# A minibinder on the strands and loops of glutamine cyclotransferase

The surface this binder covers on the Actinomycetes glutamine cyclotransferase is a patch of hydrophobic strand residues, bordered by a glycine-rich turn and by loops carrying charged side chains.

Target sequence: MTVSGVDVTLPIVRELPAPGGYLCGLTFDGEFFWHSDQEAGEIYALAPDTGAVVRTLSCPRVRADLTVGGGVLCQVGGRPKRILLVDPVTGDVLGEKRVLPPSGRLCGVETSGVMMWLGLRGPAVVQLRDVATMTVRREFAVPGTPSGLTVAGDVVVYAEFEGAVLRAVDGRDGTLLAEAVVDGRPVGVTWDGAMIWYADFVGRRLAAVRLSDLLSARSTGRG

Starting binder, 63 residues: MKTFTSFKKLKRYRERQLKKMIAFYKKAAKSGRISEEQFKELLTALAAFFTNVEVLKKEEEDE

All structures and binding effects here are computed, and none comes from a measurement.

The binder's helix 1 lies along target D87, D92 and L94. Helix 2 sets F49 and F50 among target V72, C74 and L85, and the tail that follows runs beside target G95 to R98. Each candidate is made from the current lead and compared with it.

## The tail and the edges of the site

Against the starting design, N52→D + E54→A sharply lowers predicted affinity. In the binder's tail, N52 hydrogen-bonds to the backbone of target A132, while E54 pairs its backbone with E96 and forms a salt bridge with R98. The candidate has no reliable pose. Aspartate lacks the amide donor and alanine the charge, so either substitution could be responsible.

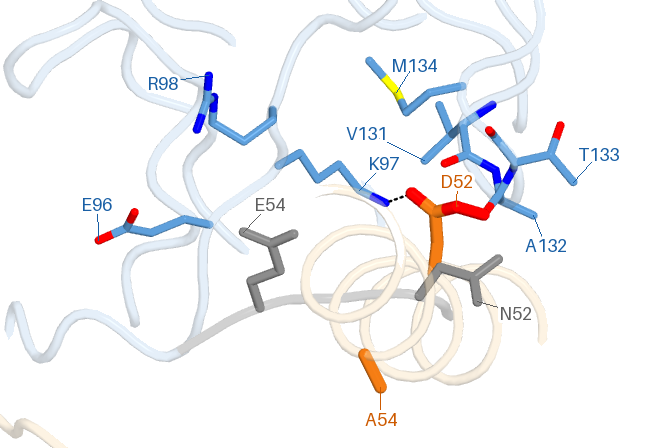
N52→D + E54→A near target E96, R98 and A132, with old side chains gray, new ones orange and target residues blue. Here and below, any dashes link polar atoms that lie close in one sampled model; only those that persist from model to model count as bonds in the text.

I'd call F24→K a predicted winner for binding. Neither side chain at this helix 1 position keeps contact with the target, so the contacts don't explain the gain. This candidate becomes the current lead.

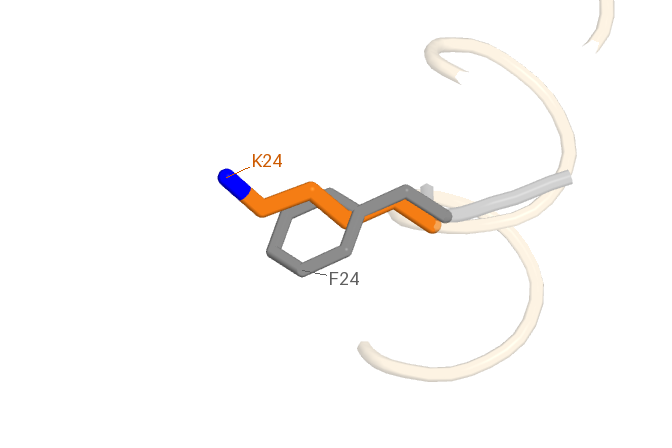
F24→K, with no target residue close enough to draw.

With Y25→K + E63→A introduced, predicted affinity falls steeply. Y25 on helix 1 only grazes target G71, and the terminal E63 grazes P80. Both contacts vanish, as do helix 1's hydrogen bonds to target D87 and L94. I suspect the helix sits less well, but can't say which substitution unsettles it.

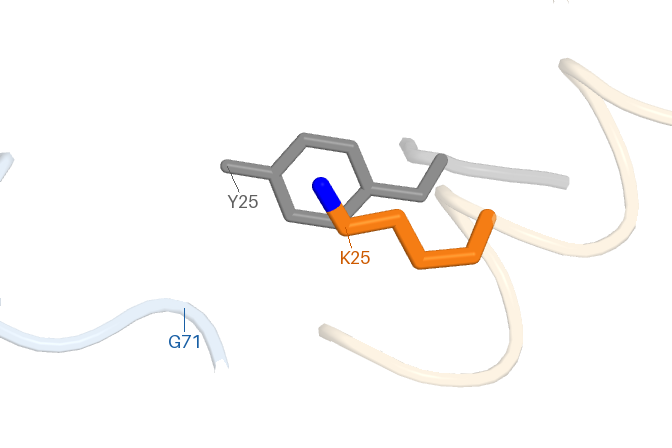
Y25→K beside target G71.

Versus the current lead, the E63→D variant is predicted to bind about equally well. The shorter acid trades the brush with target P80 for a salt bridge with R79, while binder L42 leaves target G70. A charge pair at a chain end may be too mobile to count for much. The lead keeps E63.

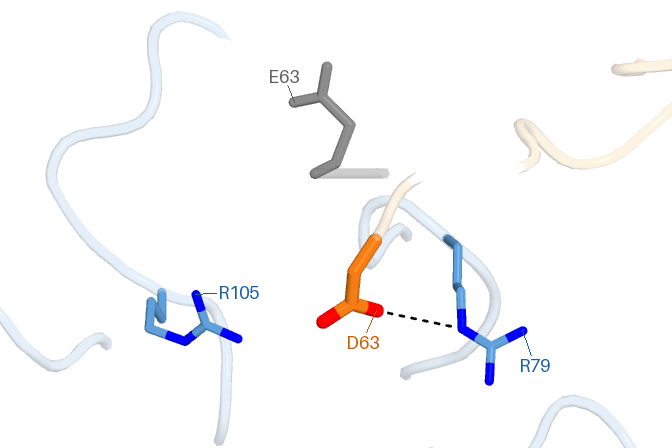
E63→D near target R79 and R105, with the old binder laid onto the new pose.

T51→W + E59→Q greatly lowers modelled affinity. In the tail, T51 rests against target A132 and makes a backbone hydrogen bond to K97, and E59 forms a salt bridge with R61. No dependable pose emerges for the candidate. Tryptophan may crowd the backbone pairing, and glutamine gives up the charge, but their effects can't be separated.

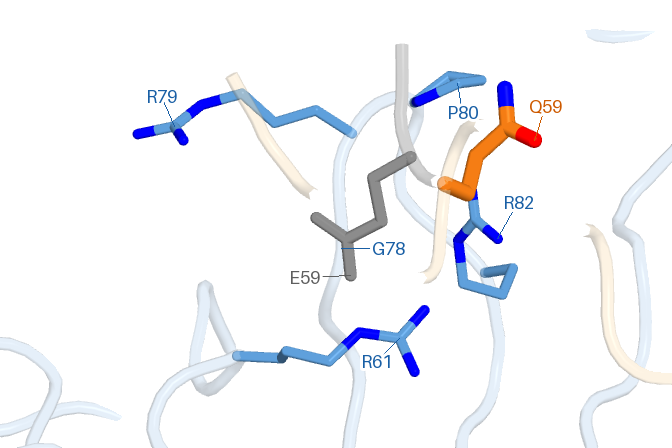
E59→Q near target R61, R79 and R82.

I'd call T44→A a loser for predicted binding. Either residue at this helix 2 position just brushes target V114, so the local contact explains little. Farther off, binder M21 and L42 lose their packing on target D87 and G70, while R14 and L56 gain some on L94 and V93.

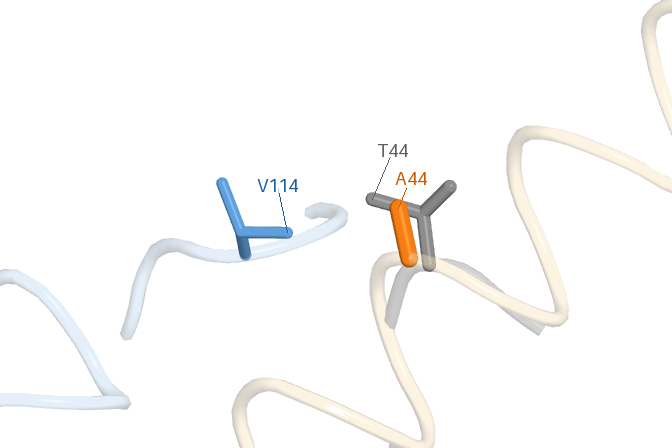
T44→A beside target V114.

## Helix 1 along D92 and L94

With Y13→N introduced, computed affinity drops sharply. The binder's tyrosine lies against target D92 and L94 and hydrogen-bonds to D92. Asparagine is probably too short to do both jobs, and the candidate has no convincing pose.

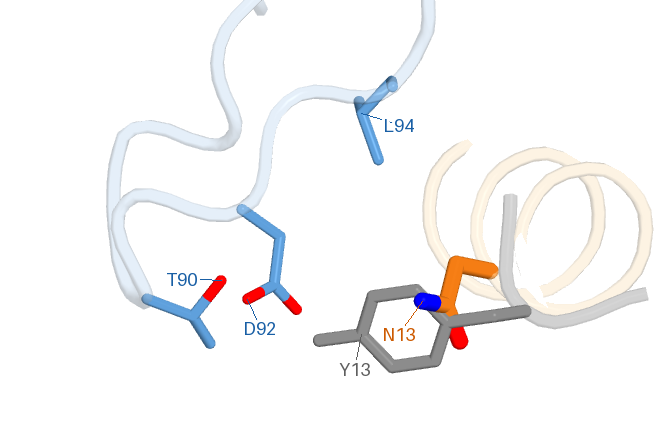
Y13→N near target T90, D92 and L94.

The R14→I variant is predicted to be much the weaker binder. In the current lead, R14 hydrogen-bonds to the backbone of target L94. Isoleucine's side chain has no donor, and again no pose can be trusted. Although L94 is hydrophobic, its backbone seems to want a polar partner.

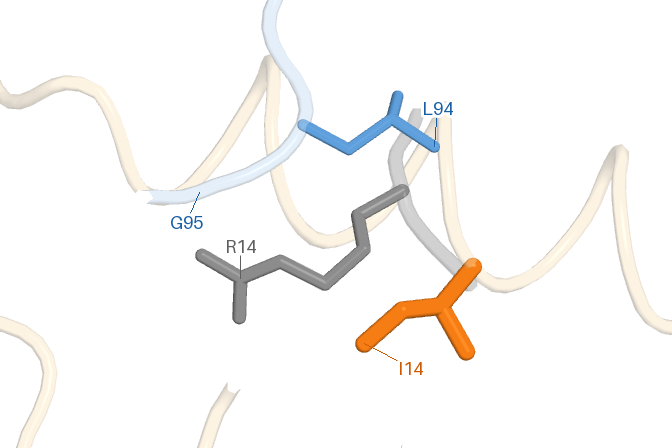
R14→I near target L94 and G95, with the variant laid onto the earlier design's pose.

## Helix 2 and the adjoining tail

A45→Y lowers predicted affinity by a wide margin. The binder's alanine lightly touches target G70, G113 and V114. Tyrosine packs against the latter two, but binder Q17 and M21 lose target D87, and L42 loses G70. The rigid ring may gain its contacts by levering the helices out of place.

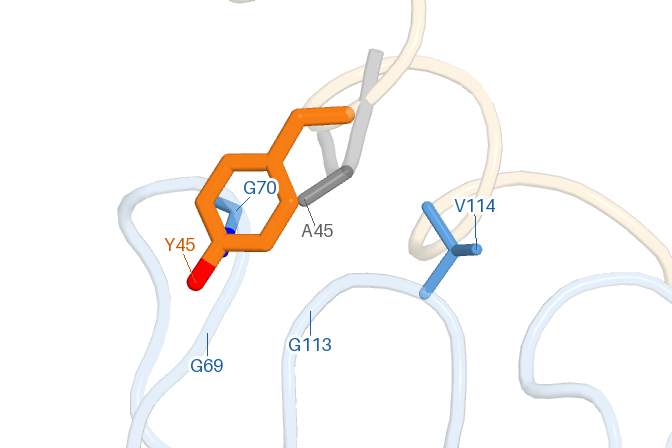
A45→Y among target G69, G70, G113 and V114.

I'd call L46→F a predicted loser. Leucine packs against target G70, whereas phenylalanine hardly reaches it. The pose shifts, and although binder K9 gains a salt bridge with target D92, Y13 and R14 lose their hydrogen bonds. The broad ring presumably fits this turn less well.

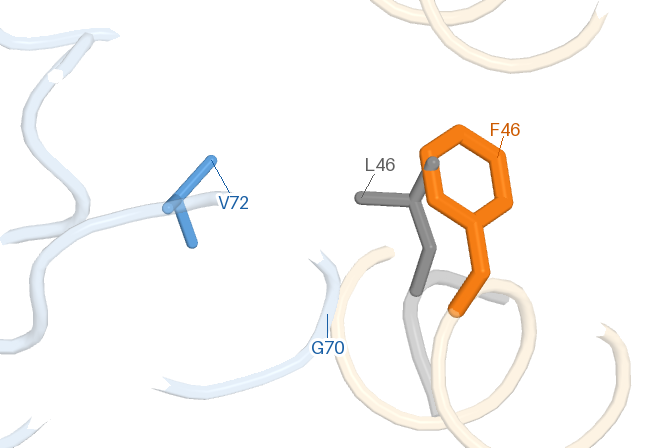
L46→F near target G70 and V72.

With F50→L introduced, modelled affinity falls a long way. The binder's phenylalanine spans target V72, L85 and L94, while leucine holds no lasting contact. Q17 and M21 also lose packing on the target. Hydrophobicity alone seems insufficient here without the reach of the ring.

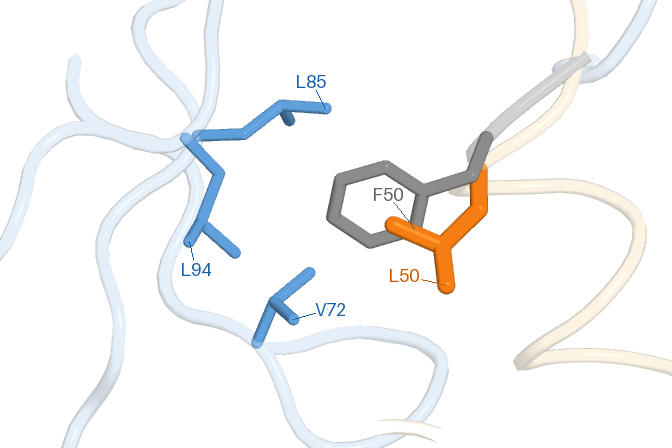
F50→L facing target V72, L85 and L94.

Versus the current lead, the L56→I variant is predicted to be the weaker binder. In the tail, leucine rests on target E96, and isoleucine extends that packing to V93 and G95. Binder L42 leaves target G70, but the contacts offer no clear reason for the decline.

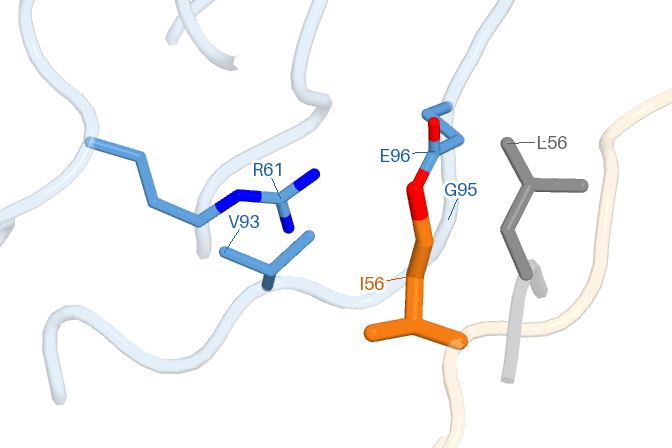
L56→I near target V93, G95 and E96, with the old binder laid onto the new pose.

## Helix 1 around D87

M21→R strongly lowers predicted affinity. The binder's methionine packs against target V72 and D87. Arginine forms a salt bridge with D87 and a hydrogen bond to the G71 backbone, but gives up V72. Meanwhile, binder Q17 loses its bond to D87, and L42 and L46 come off G70. The new polar contacts apparently can't repay the lost packing.

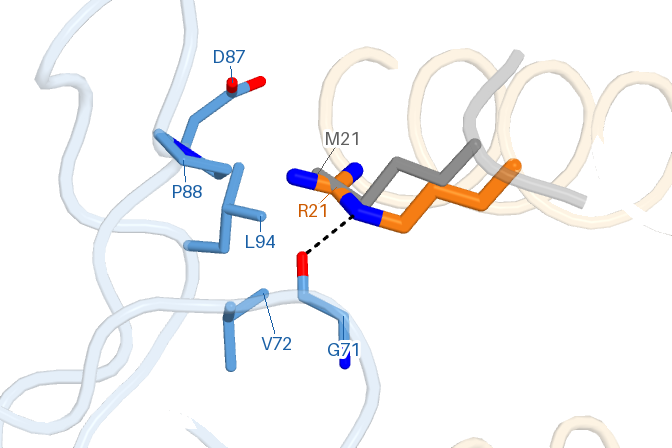
M21→R near target G71, V72 and D87.

I'd call M21→A + L42→M a heavy loser for predicted binding. Alanine no longer reaches target V72 or D87, and the methionine on helix 2 loses leucine's contact with G70. The pose shifts, breaking the hydrogen bonds of binder Y13 and R14. This fits a need for nonpolar bulk at position 21, though L42→M may contribute.

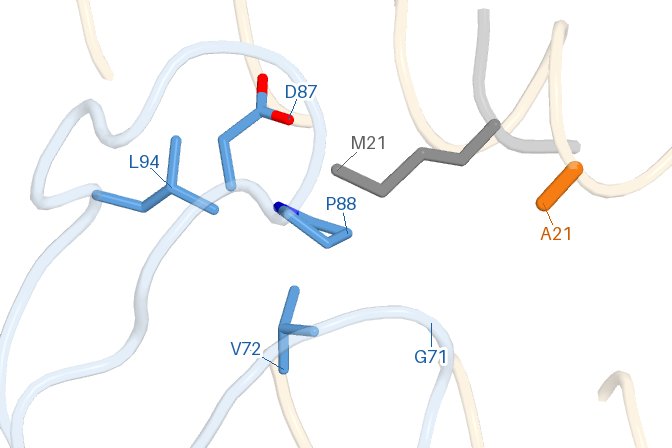
M21→A near target V72, D87 and L94.

With Q17→R introduced, predicted affinity rises. The binder's hydrogen bond to target D87 becomes a salt bridge, and packing on L94 is retained. Binder R14, A48 and L56 also gain packing on the target. Unlike arginine at position 21, this one reaches D87 without surrendering a hydrophobic contact, which may explain the difference. It joins K24 in the current lead.

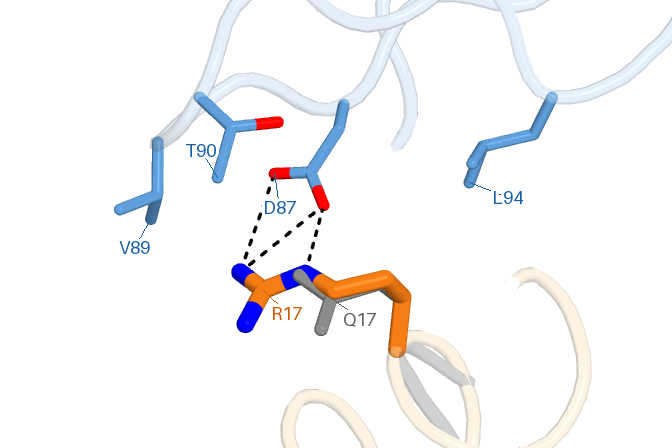
Q17→R near target D87 and L94.

## The G69–G71 turn and its neighbours

Versus the current lead, the Y25→H + F49→L variant is predicted to be the stronger binder. In that lead, Y25 hydrogen-bonds to the backbones of target G70 and G71, and histidine keeps the G70 bond. On helix 2, leucine gives up phenylalanine's contacts with target T111 and M116 and adds L85, retaining G69, C74, V131 and the backbone bond to K97. Binder L46 now reaches target V72, so helix 2 may sit more snugly. Neither substitution can take sole credit, and both carry forward.

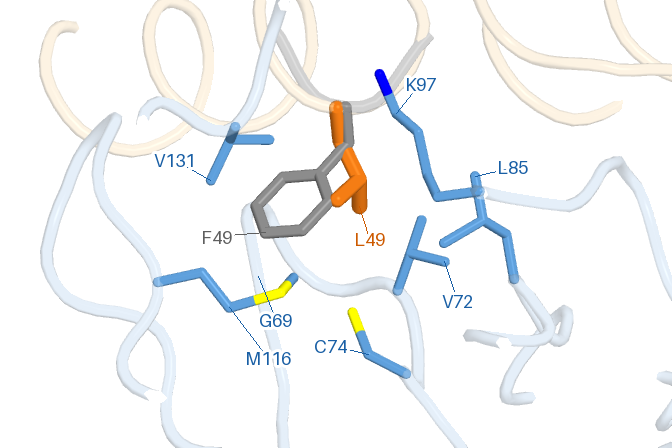
F49→L among target G69, C74, L85, M116 and V131.

A29→L + A45→M keeps predicted affinity near baseline. Binder position 29, on helix 1, stays clear of the target. M45 spreads across target G69, G70, T111, V114 and V131, while binder M1 loses target P60. Flexible methionine may fit where tyrosine's ring struggles, but the added packing brings the pair no evident gain, so the lead is unchanged.

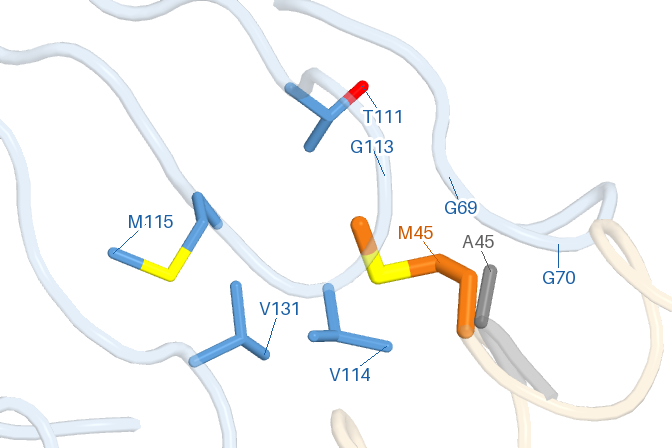
A45→M among target G69, G70, T111, V114 and V131.

## What this surface asks of a binder

The best design carries Q17→R + F24→K + Y25→H + F49→L. It is predicted to bind far better than the start, with a confidently modelled interface.

Final binder: MKTFTSFKKLKRYRERRLKKMIAKHKKAAKSGRISEEQFKELLTALAALFTNVEVLKKEEEDE

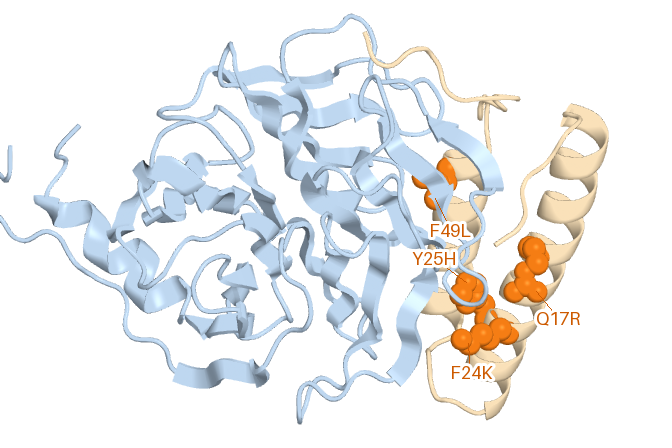
The final complex, with the target pale blue, the binder pale orange and side chains that differ from the start as orange spheres.

The predictions favor a hydrophobic centre on the binder: an aromatic ring at 50 across target V72, L85 and L94, leucine at 46 against G70, and methionine at 21 over V72. Leucine at 49 is favored together with histidine at 25, which bonds to the target's glycine turn.

Along helix 1, they favor long side chains with hydrogen-bond donors: Y13 for target D92, R14 for the L94 backbone and R17 for D87. Lysine is preferred to phenylalanine at 24, away from the target. In the tail, they support keeping L56, along with T51, N52, E54 and E59, though those are tested only in pairs.

They argue against rings at binder positions 45 and 46, smaller residues at 13, 44 and 50, isoleucine at 14 and arginine at 21. Added contacts alone are a poor guide on this surface, where the predictions tend to favor keeping both helices seated.